Design review of an antibody Fv against a Rhodymeniophycidae nucleoid-associated protein

The starting Fv sat with its VL loops on a helical face of the target, a nucleoid-associated protein from Rhodymeniophycidae, and its VH loops toward a neighbouring strand. All structures and binding effects here, however plausible, were computed and never measured.

Target: MDAMKKAQEFTSVAKDLQEQLKNTEIEASVRDGQVTVVMTAQQVPVSVTVSDELVAMGSDEVSKAVTEGVIAAHGKSSEYMKEKMGSLTKDFGIPQPPMQ

Starting design: VH: EVQLQQFGAELVKPGASVKISCKASGYTDDDYYIDWVKQSHGKSLEWIGDIKLEPGVAVYNQKFKGKATLTVDKSSSTAYMELRSLTSEDTAIYYCARTEENILAHWGQGTSVTVSS VL: DIVMTQSPSSLSVSAGEKVTMSCKSSQSLNEFQQLGQGRAWYQQKPGQPPKLLISGQQNPASGVPDRFTGSGSGTDFTLTISSVQAEDLAVYYCQNSFLLRLTFGAGTKLELK

Numbering is sequential along each chain; binder residues carry VH or VL, and the rest are the target's. VL CDR-L1 lay against D91 and its neighbours, and CDR-L3 covered V13, D16, L17 and Q20. VH CDR-H2 reached I26, K76, Y80 and E83. This design was the first baseline.

1. VL F32→V/VL L99→F changed a CDR-L1 ring touching V13, D91 and F92 and a CDR-L3 leucine touching V13, D16, L17 and Q20. My guess from the prediction was that binding was unchanged, so the baseline stood. In a shifted pose, VL V32 met E9 and V13, while VL F99 kept the leucine's partners and added L88, suggesting room for a nonpolar ring.

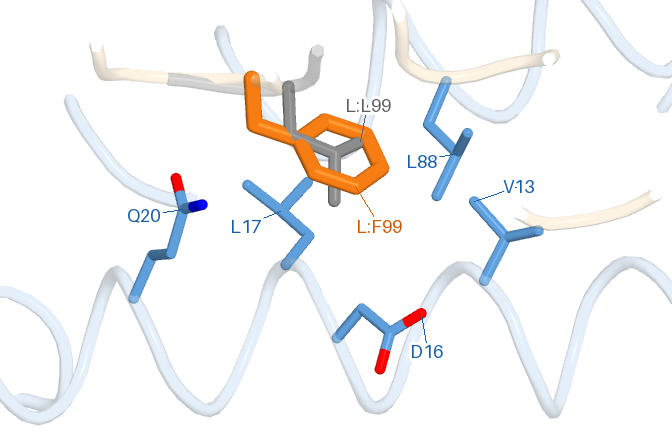
VL L99→F beside target V13, D16, L17, Q20 and L88, with the old side chain gray, the new orange and the target blue. Here and below, any dashes link polar atoms that lie close in one sampled model; only those that persist from model to model count as bonds in the text.

2. VL L35→I/VL F98→L altered a CDR-L1 leucine that lay on L17 and L88, its backbone hydrogen-bonded to D91, and a CDR-L3 ring grazing V13, D16 and Q20. Predicted binding stayed put, as did the baseline. VL I35 kept the backbone bond and rested on K84, S87 and L88; VL L98 only brushed Q20. One hydrophobic fit had apparently replaced another.

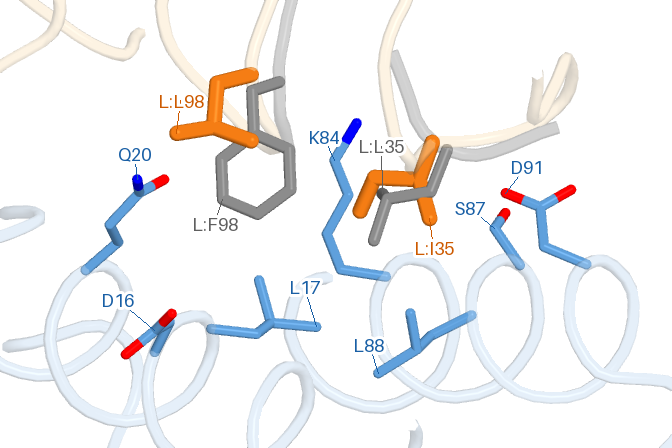
VL L35→I/VL F98→L near target L17, Q20, K84, L88 and D91.

3. VL L99→R replaced the leucine on V13, D16, L17 and Q20. The result was likely a far poorer binder than the baseline, and was dropped. No reliable pose emerged. Even with acidic D16 nearby, a charged side chain probably suited the greasy V13 and L17 patch badly.

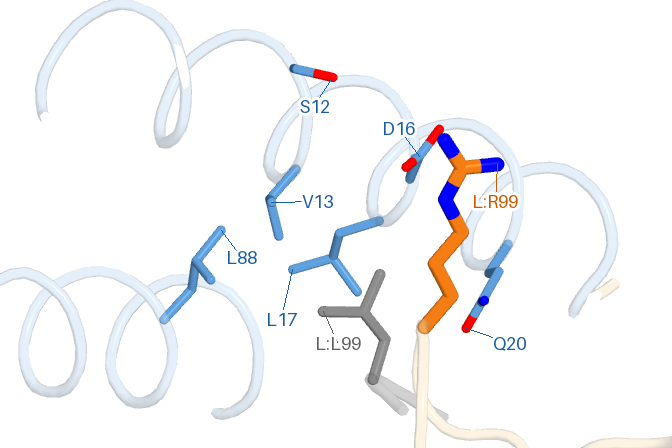
VL L99→R laid onto the earlier pose, with target V13, D16, L17 and Q20.

4. VH V57→D/VL L100→F changed a CDR-H2 valine on I26 and Y80 and a CDR-L3 leucine on L17, Q20 and K84. By prediction, this mutant should have bound far less avidly, and it was discarded. Its placement was uncertain. Either a carboxylate against hydrophobic residues or an oversized ring between helices could have been responsible.

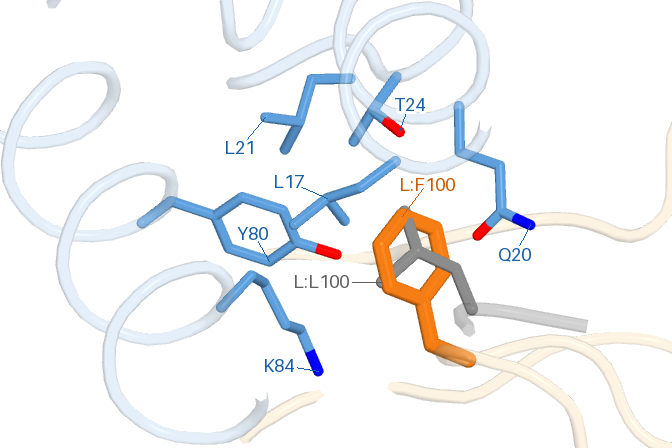
VL L100→F among target L17, Q20, Y80 and K84.

5. VL L35→Y/VL L99→G replaced the leucine on L17 and L88 and the one spanning V13 to Q20. My reading of the model was that binding held level, leaving the baseline in place. VL Y35 found no lasting partner, and VL G99 merely skimmed L17 and Q20. New contacts, including VH Y33 to E83 and VL F32 to E9, may have offset the lost packing.

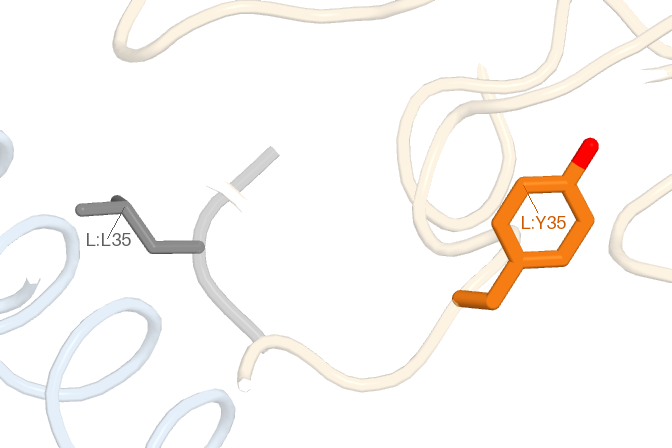
VL L35→Y, with the old binder laid onto the new pose and no target residue near enough to draw.

6. VL F32→G removed the CDR-L1 ring from V13, D91 and F92. Computed binding went up, and this became the baseline. The glycine made no stable contact, but VH V59 gained T24 and VL L100 gained Y80. Less bulk or a more flexible loop perhaps let the rest of the Fv settle.

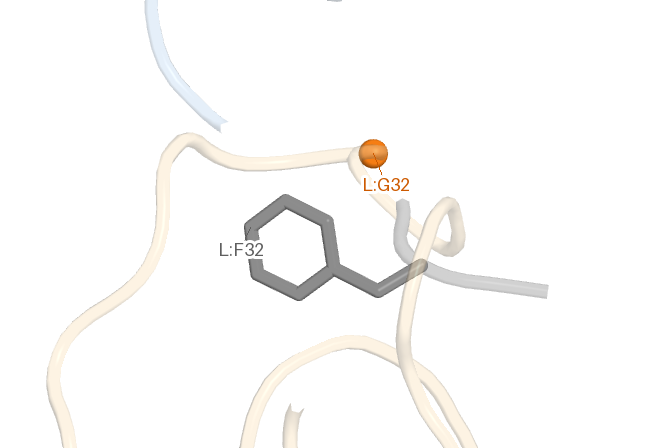
VL F32→G, with the old binder laid onto the new pose and no target residue within drawing range.

7. VH Y33→D/VL L99→G changed a CDR-H1 tyrosine, now hydrogen-bonded to E83, and the leucine over V13 and L17. This was likely a much poorer binder and was not kept. The model could not place it with confidence. Aspartate may have repelled E83, or the leucine may have mattered more with VL F32 gone, since mutant 5 had tolerated the same glycine.

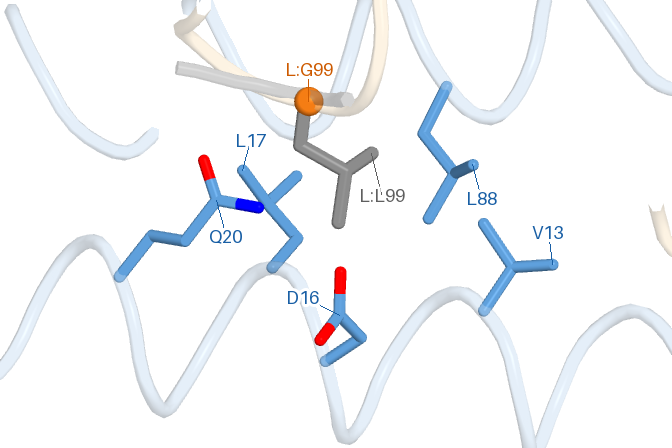
VL L99→G beside target V13, D16, L17, Q20 and L88.

8. VL F98→R/VL L100→H replaced a ring now resting on V13 and D16 and the leucine among L17, Q20, Y80 and K84, both with backbone bonds to Q20. The mutant was expected to bind far less avidly and was set aside. No dependable pose formed. Both mutations made hydrophobic contacts polar, and their effects could not be separated.

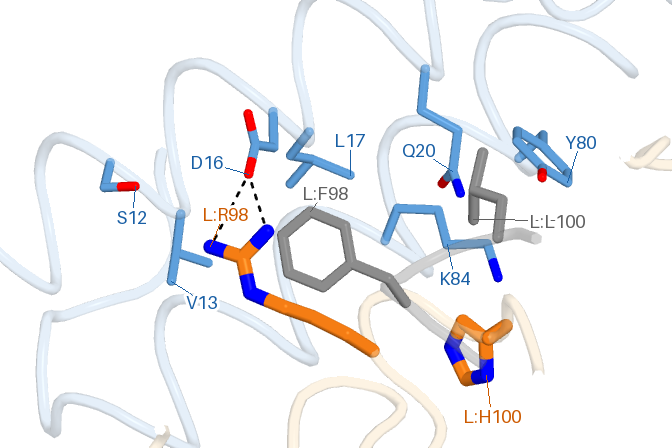
VL F98→R/VL L100→H near target V13, D16, L17, Q20, Y80 and K84.

9. VL Q33→H/VL L35→H changed CDR-L1 residues that now touched E9, the leucine also reaching F92. My guess, following the prediction, was unchanged binding, and the baseline remained. VL H33 hydrogen-bonded to S12 and lay on V13; VL H35 bonded to the D91 backbone and rested on D91 and F92. VH D31 came near like-charged E83, possibly cancelling any gain.

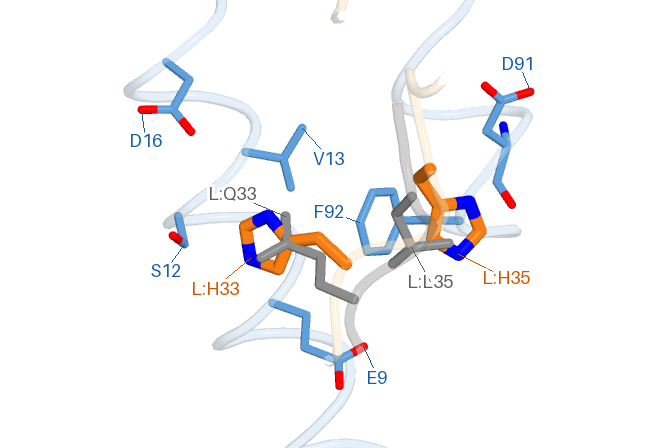
VL Q33→H/VL L35→H with target E9, S12, V13, D91 and F92.

10. VL L100→P/VL R101→F altered adjacent CDR-L3 residues, the leucine backbone-bonded to Q20 and the arginine leaning on it. Predicted binding went down steeply, and neither was retained. The pose was unresolved. Proline lacks an amide hydrogen and restricts the backbone, so it may have disturbed that bond, though the phenylalanine could also have contributed.

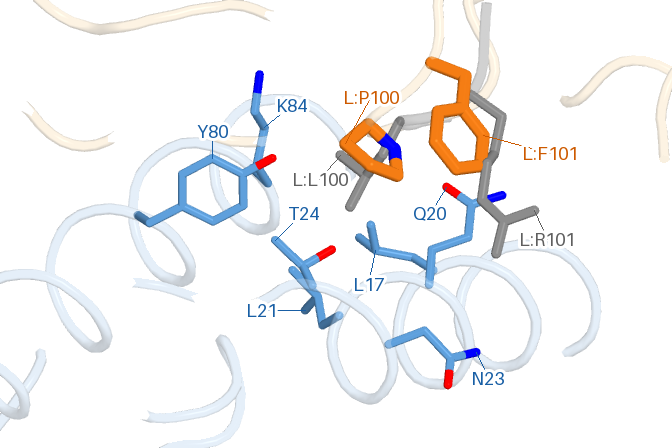
VL L100→P/VL R101→F near target L17, Q20, N23, Y80 and K84.

11. VL L100→G removed only the side chain among L17, Q20, Y80 and K84. This left a likely far poorer binder, which was rejected. No credible pose survived. The lone mutation implied that this leucine was an anchor filling the space between target helices.

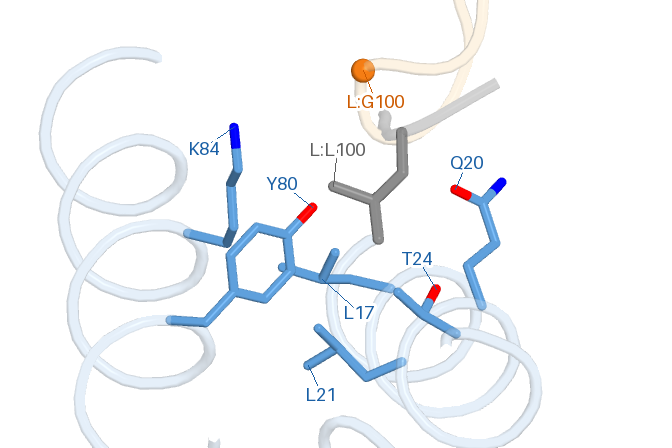
VL L100→G laid onto the earlier pose, with target L17, Q20, Y80 and K84.

12. VL L35→Y/VL L99→N replaced the leucine on E9 and F92 and the one over V13 and L17. On the model's evidence, the mutant should have bound much less avidly, and it went no further. It had no trustworthy placement. VL Y35 had been tolerated on the starting design, which cast suspicion on a polar amide meeting the hydrophobic patch.

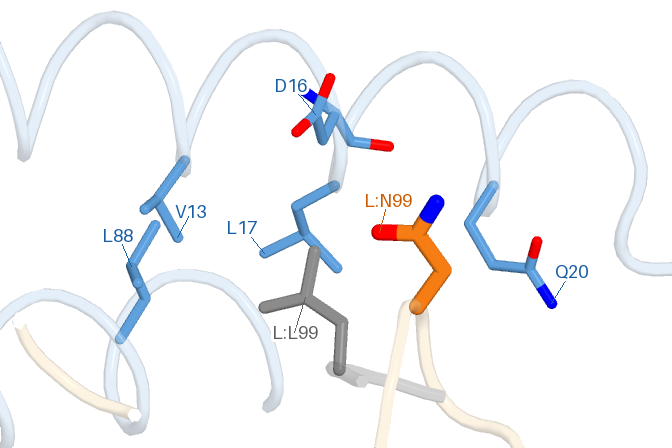
VL L99→N beside target V13, D16, L17, Q20 and L88.

13. VL L99→Y put a phenol in place of the leucine on V13, D16, L17 and Q20. My reading of the prediction was greatly weakened binding, so the leucine stayed. The pose moved: VL Y99 touched V13, L17, S87 and L88 and hydrogen-bonded to D91, but left D16 and Q20. Satisfying the hydroxyl, which phenylalanine lacked, may have pulled the loop out of position.

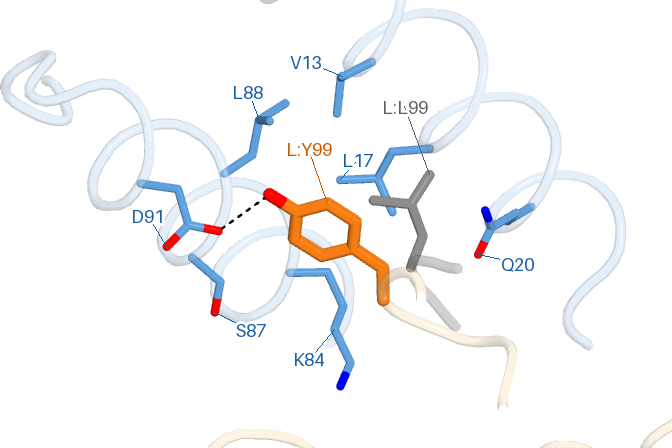
VL L99→Y with target V13, L17, S87, L88 and D91.

14. VH Y33→F/VL L99→I changed the tyrosine bonded to E83 and the leucine spanning V13 to Q20. Modelled binding fell sharply, and the baseline held. No convincing pose was found. The missing hydroxyl or isoleucine's branching near the backbone might have mattered, but the contacts did not explain so large a loss.

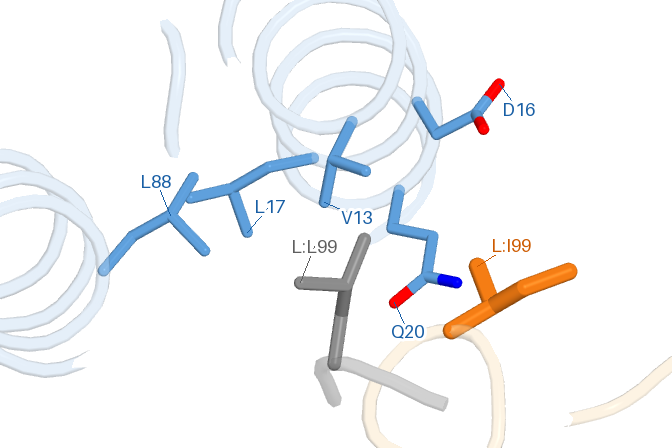
VL L99→I laid onto the earlier pose, with target V13, D16, L17 and Q20.

15. VH K52→Y/VL L100→T replaced a CDR-H2 lysine salt-bridged to E83 and the leucine among L17, Q20, Y80 and K84. The pair likely made a far poorer binder and was abandoned. It could not be placed reliably. Threonine probably underfilled the leucine's site, and the lost charge may have added to the cost.

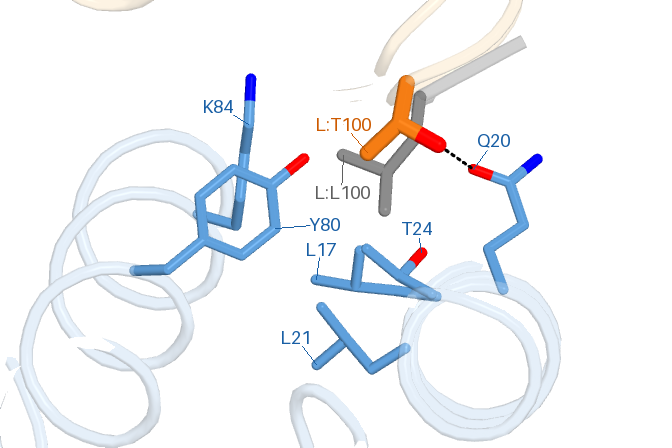
VL L100→T among target L17, Q20, Y80 and K84.

16. VH V57→I/VL F98→Y enlarged the valine on I26, K76 and Y80 and the ring on V13 and D16. This mutant was expected to bind more avidly and became the baseline. VH I57 additionally reached E79, and VL Y98 hydrogen-bonded to D16 while keeping its backbone bond to Q20. Fuller packing, the hydroxyl's acidic partner, or both could have helped.

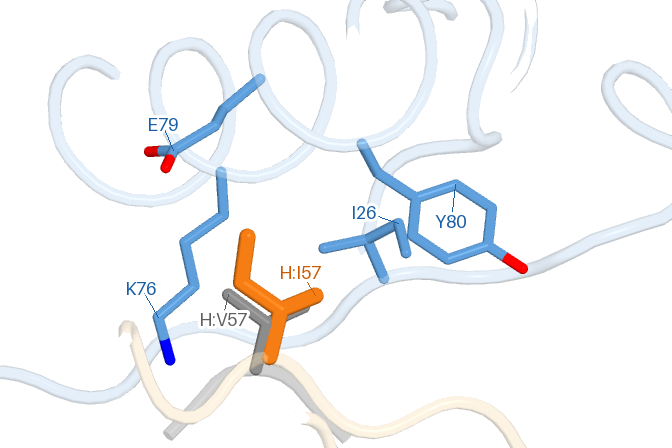
VH V57→I against target I26, K76, E79 and Y80.

17. VH Y33→E/VL R101→L replaced the tyrosine, by then bonded to E83 and K84, and the arginine on Q20. My guess from the model was stronger binding, and both were carried forward. VH E33 had no lasting contact, while VL L101 still touched Q20. The pose shifted, breaking the VH K52 salt bridge to E83 but pairing the backbones of VH G56 with E27 and VH A58 with E25. This sheet-like pairing plausibly drove the gain, though neither mutation could be credited alone.

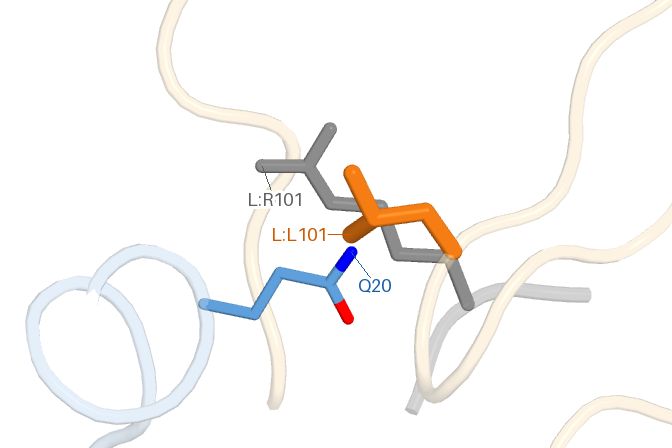
VL R101→L beside target Q20.

18. VH G56→T/VL L101→A changed the CDR-H2 glycine paired with E27 and the leucine on Q20. Predicted binding went up, making this the baseline. VH T56 kept the backbone bond and added packing on E27, while VL A101 scarcely reached Q20 and VH P55 lost a backbone bond to K76. Threonine's preference for strands may have steadied the pairing, although the alanine's share was unknown.

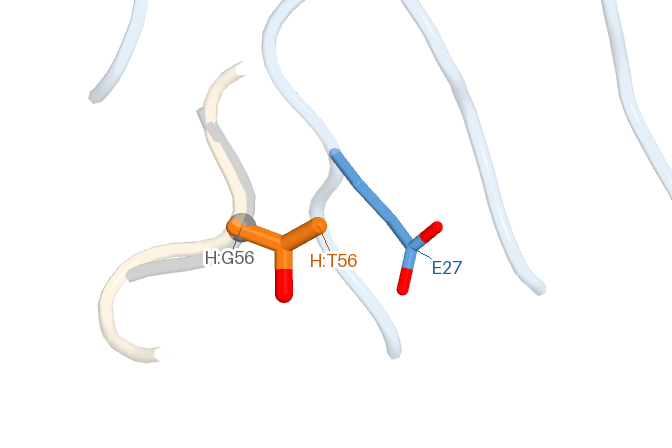
VH G56→T beside target E27.

Mutant 18 was the best overall, with a confidently modelled interface and far better predicted binding than the start. It carried VH Y33→E/VH G56→T/VH V57→I and VL F32→G/VL F98→Y/VL R101→A.

Final design: VH: EVQLQQFGAELVKPGASVKISCKASGYTDDDYEIDWVKQSHGKSLEWIGDIKLEPTIAVYNQKFKGKATLTVDKSSSTAYMELRSLTSEDTAIYYCARTEENILAHWGQGTSVTVSS VL: DIVMTQSPSSLSVSAGEKVTMSCKSSQSLNEGQQLGQGRAWYQQKPGQPPKLLISGQQNPASGVPDRFTGSGSGTDFTLTISSVQAEDLAVYYCQNSYLLALTFGAGTKLELK

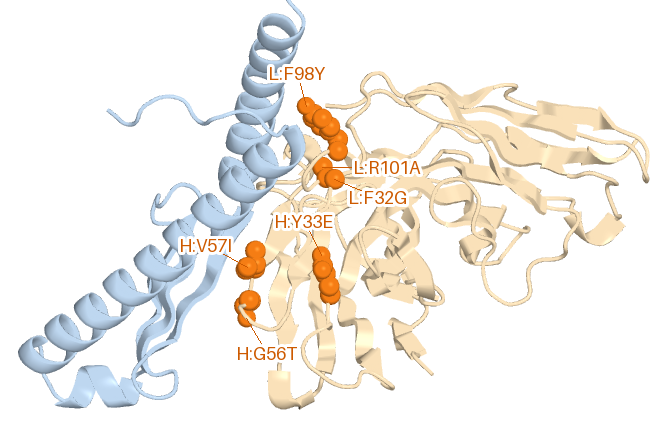
The final complex, with the target pale blue, the binder pale orange and side chains differing from the start as orange spheres.

The predictions favored a binder that held both the target's helices and its strand edge. On the helices, they favored leucine at VL 99 over V13 and L17, leucine at VL 100 against L17, Q20 and K84, and tyrosine at VL 98 bonding to D16. Along the strand, they favored backbone pairing from VH 56, 58 and 60 to E27, E25 and N23, with threonine at VH 56 and hydrophobic isoleucine at VH 57 on I26 and Y80. Glycine was preferred to the ring at VL 32, VL 35 tolerated several side chains, and neither a long side chain at VL 101 nor the E83 salt bridge appeared essential. The changes to avoid were charged or polar side chains at VL 99 and replacement of VL L100, since every mutant lacking that leucine was predicted to bind far worse.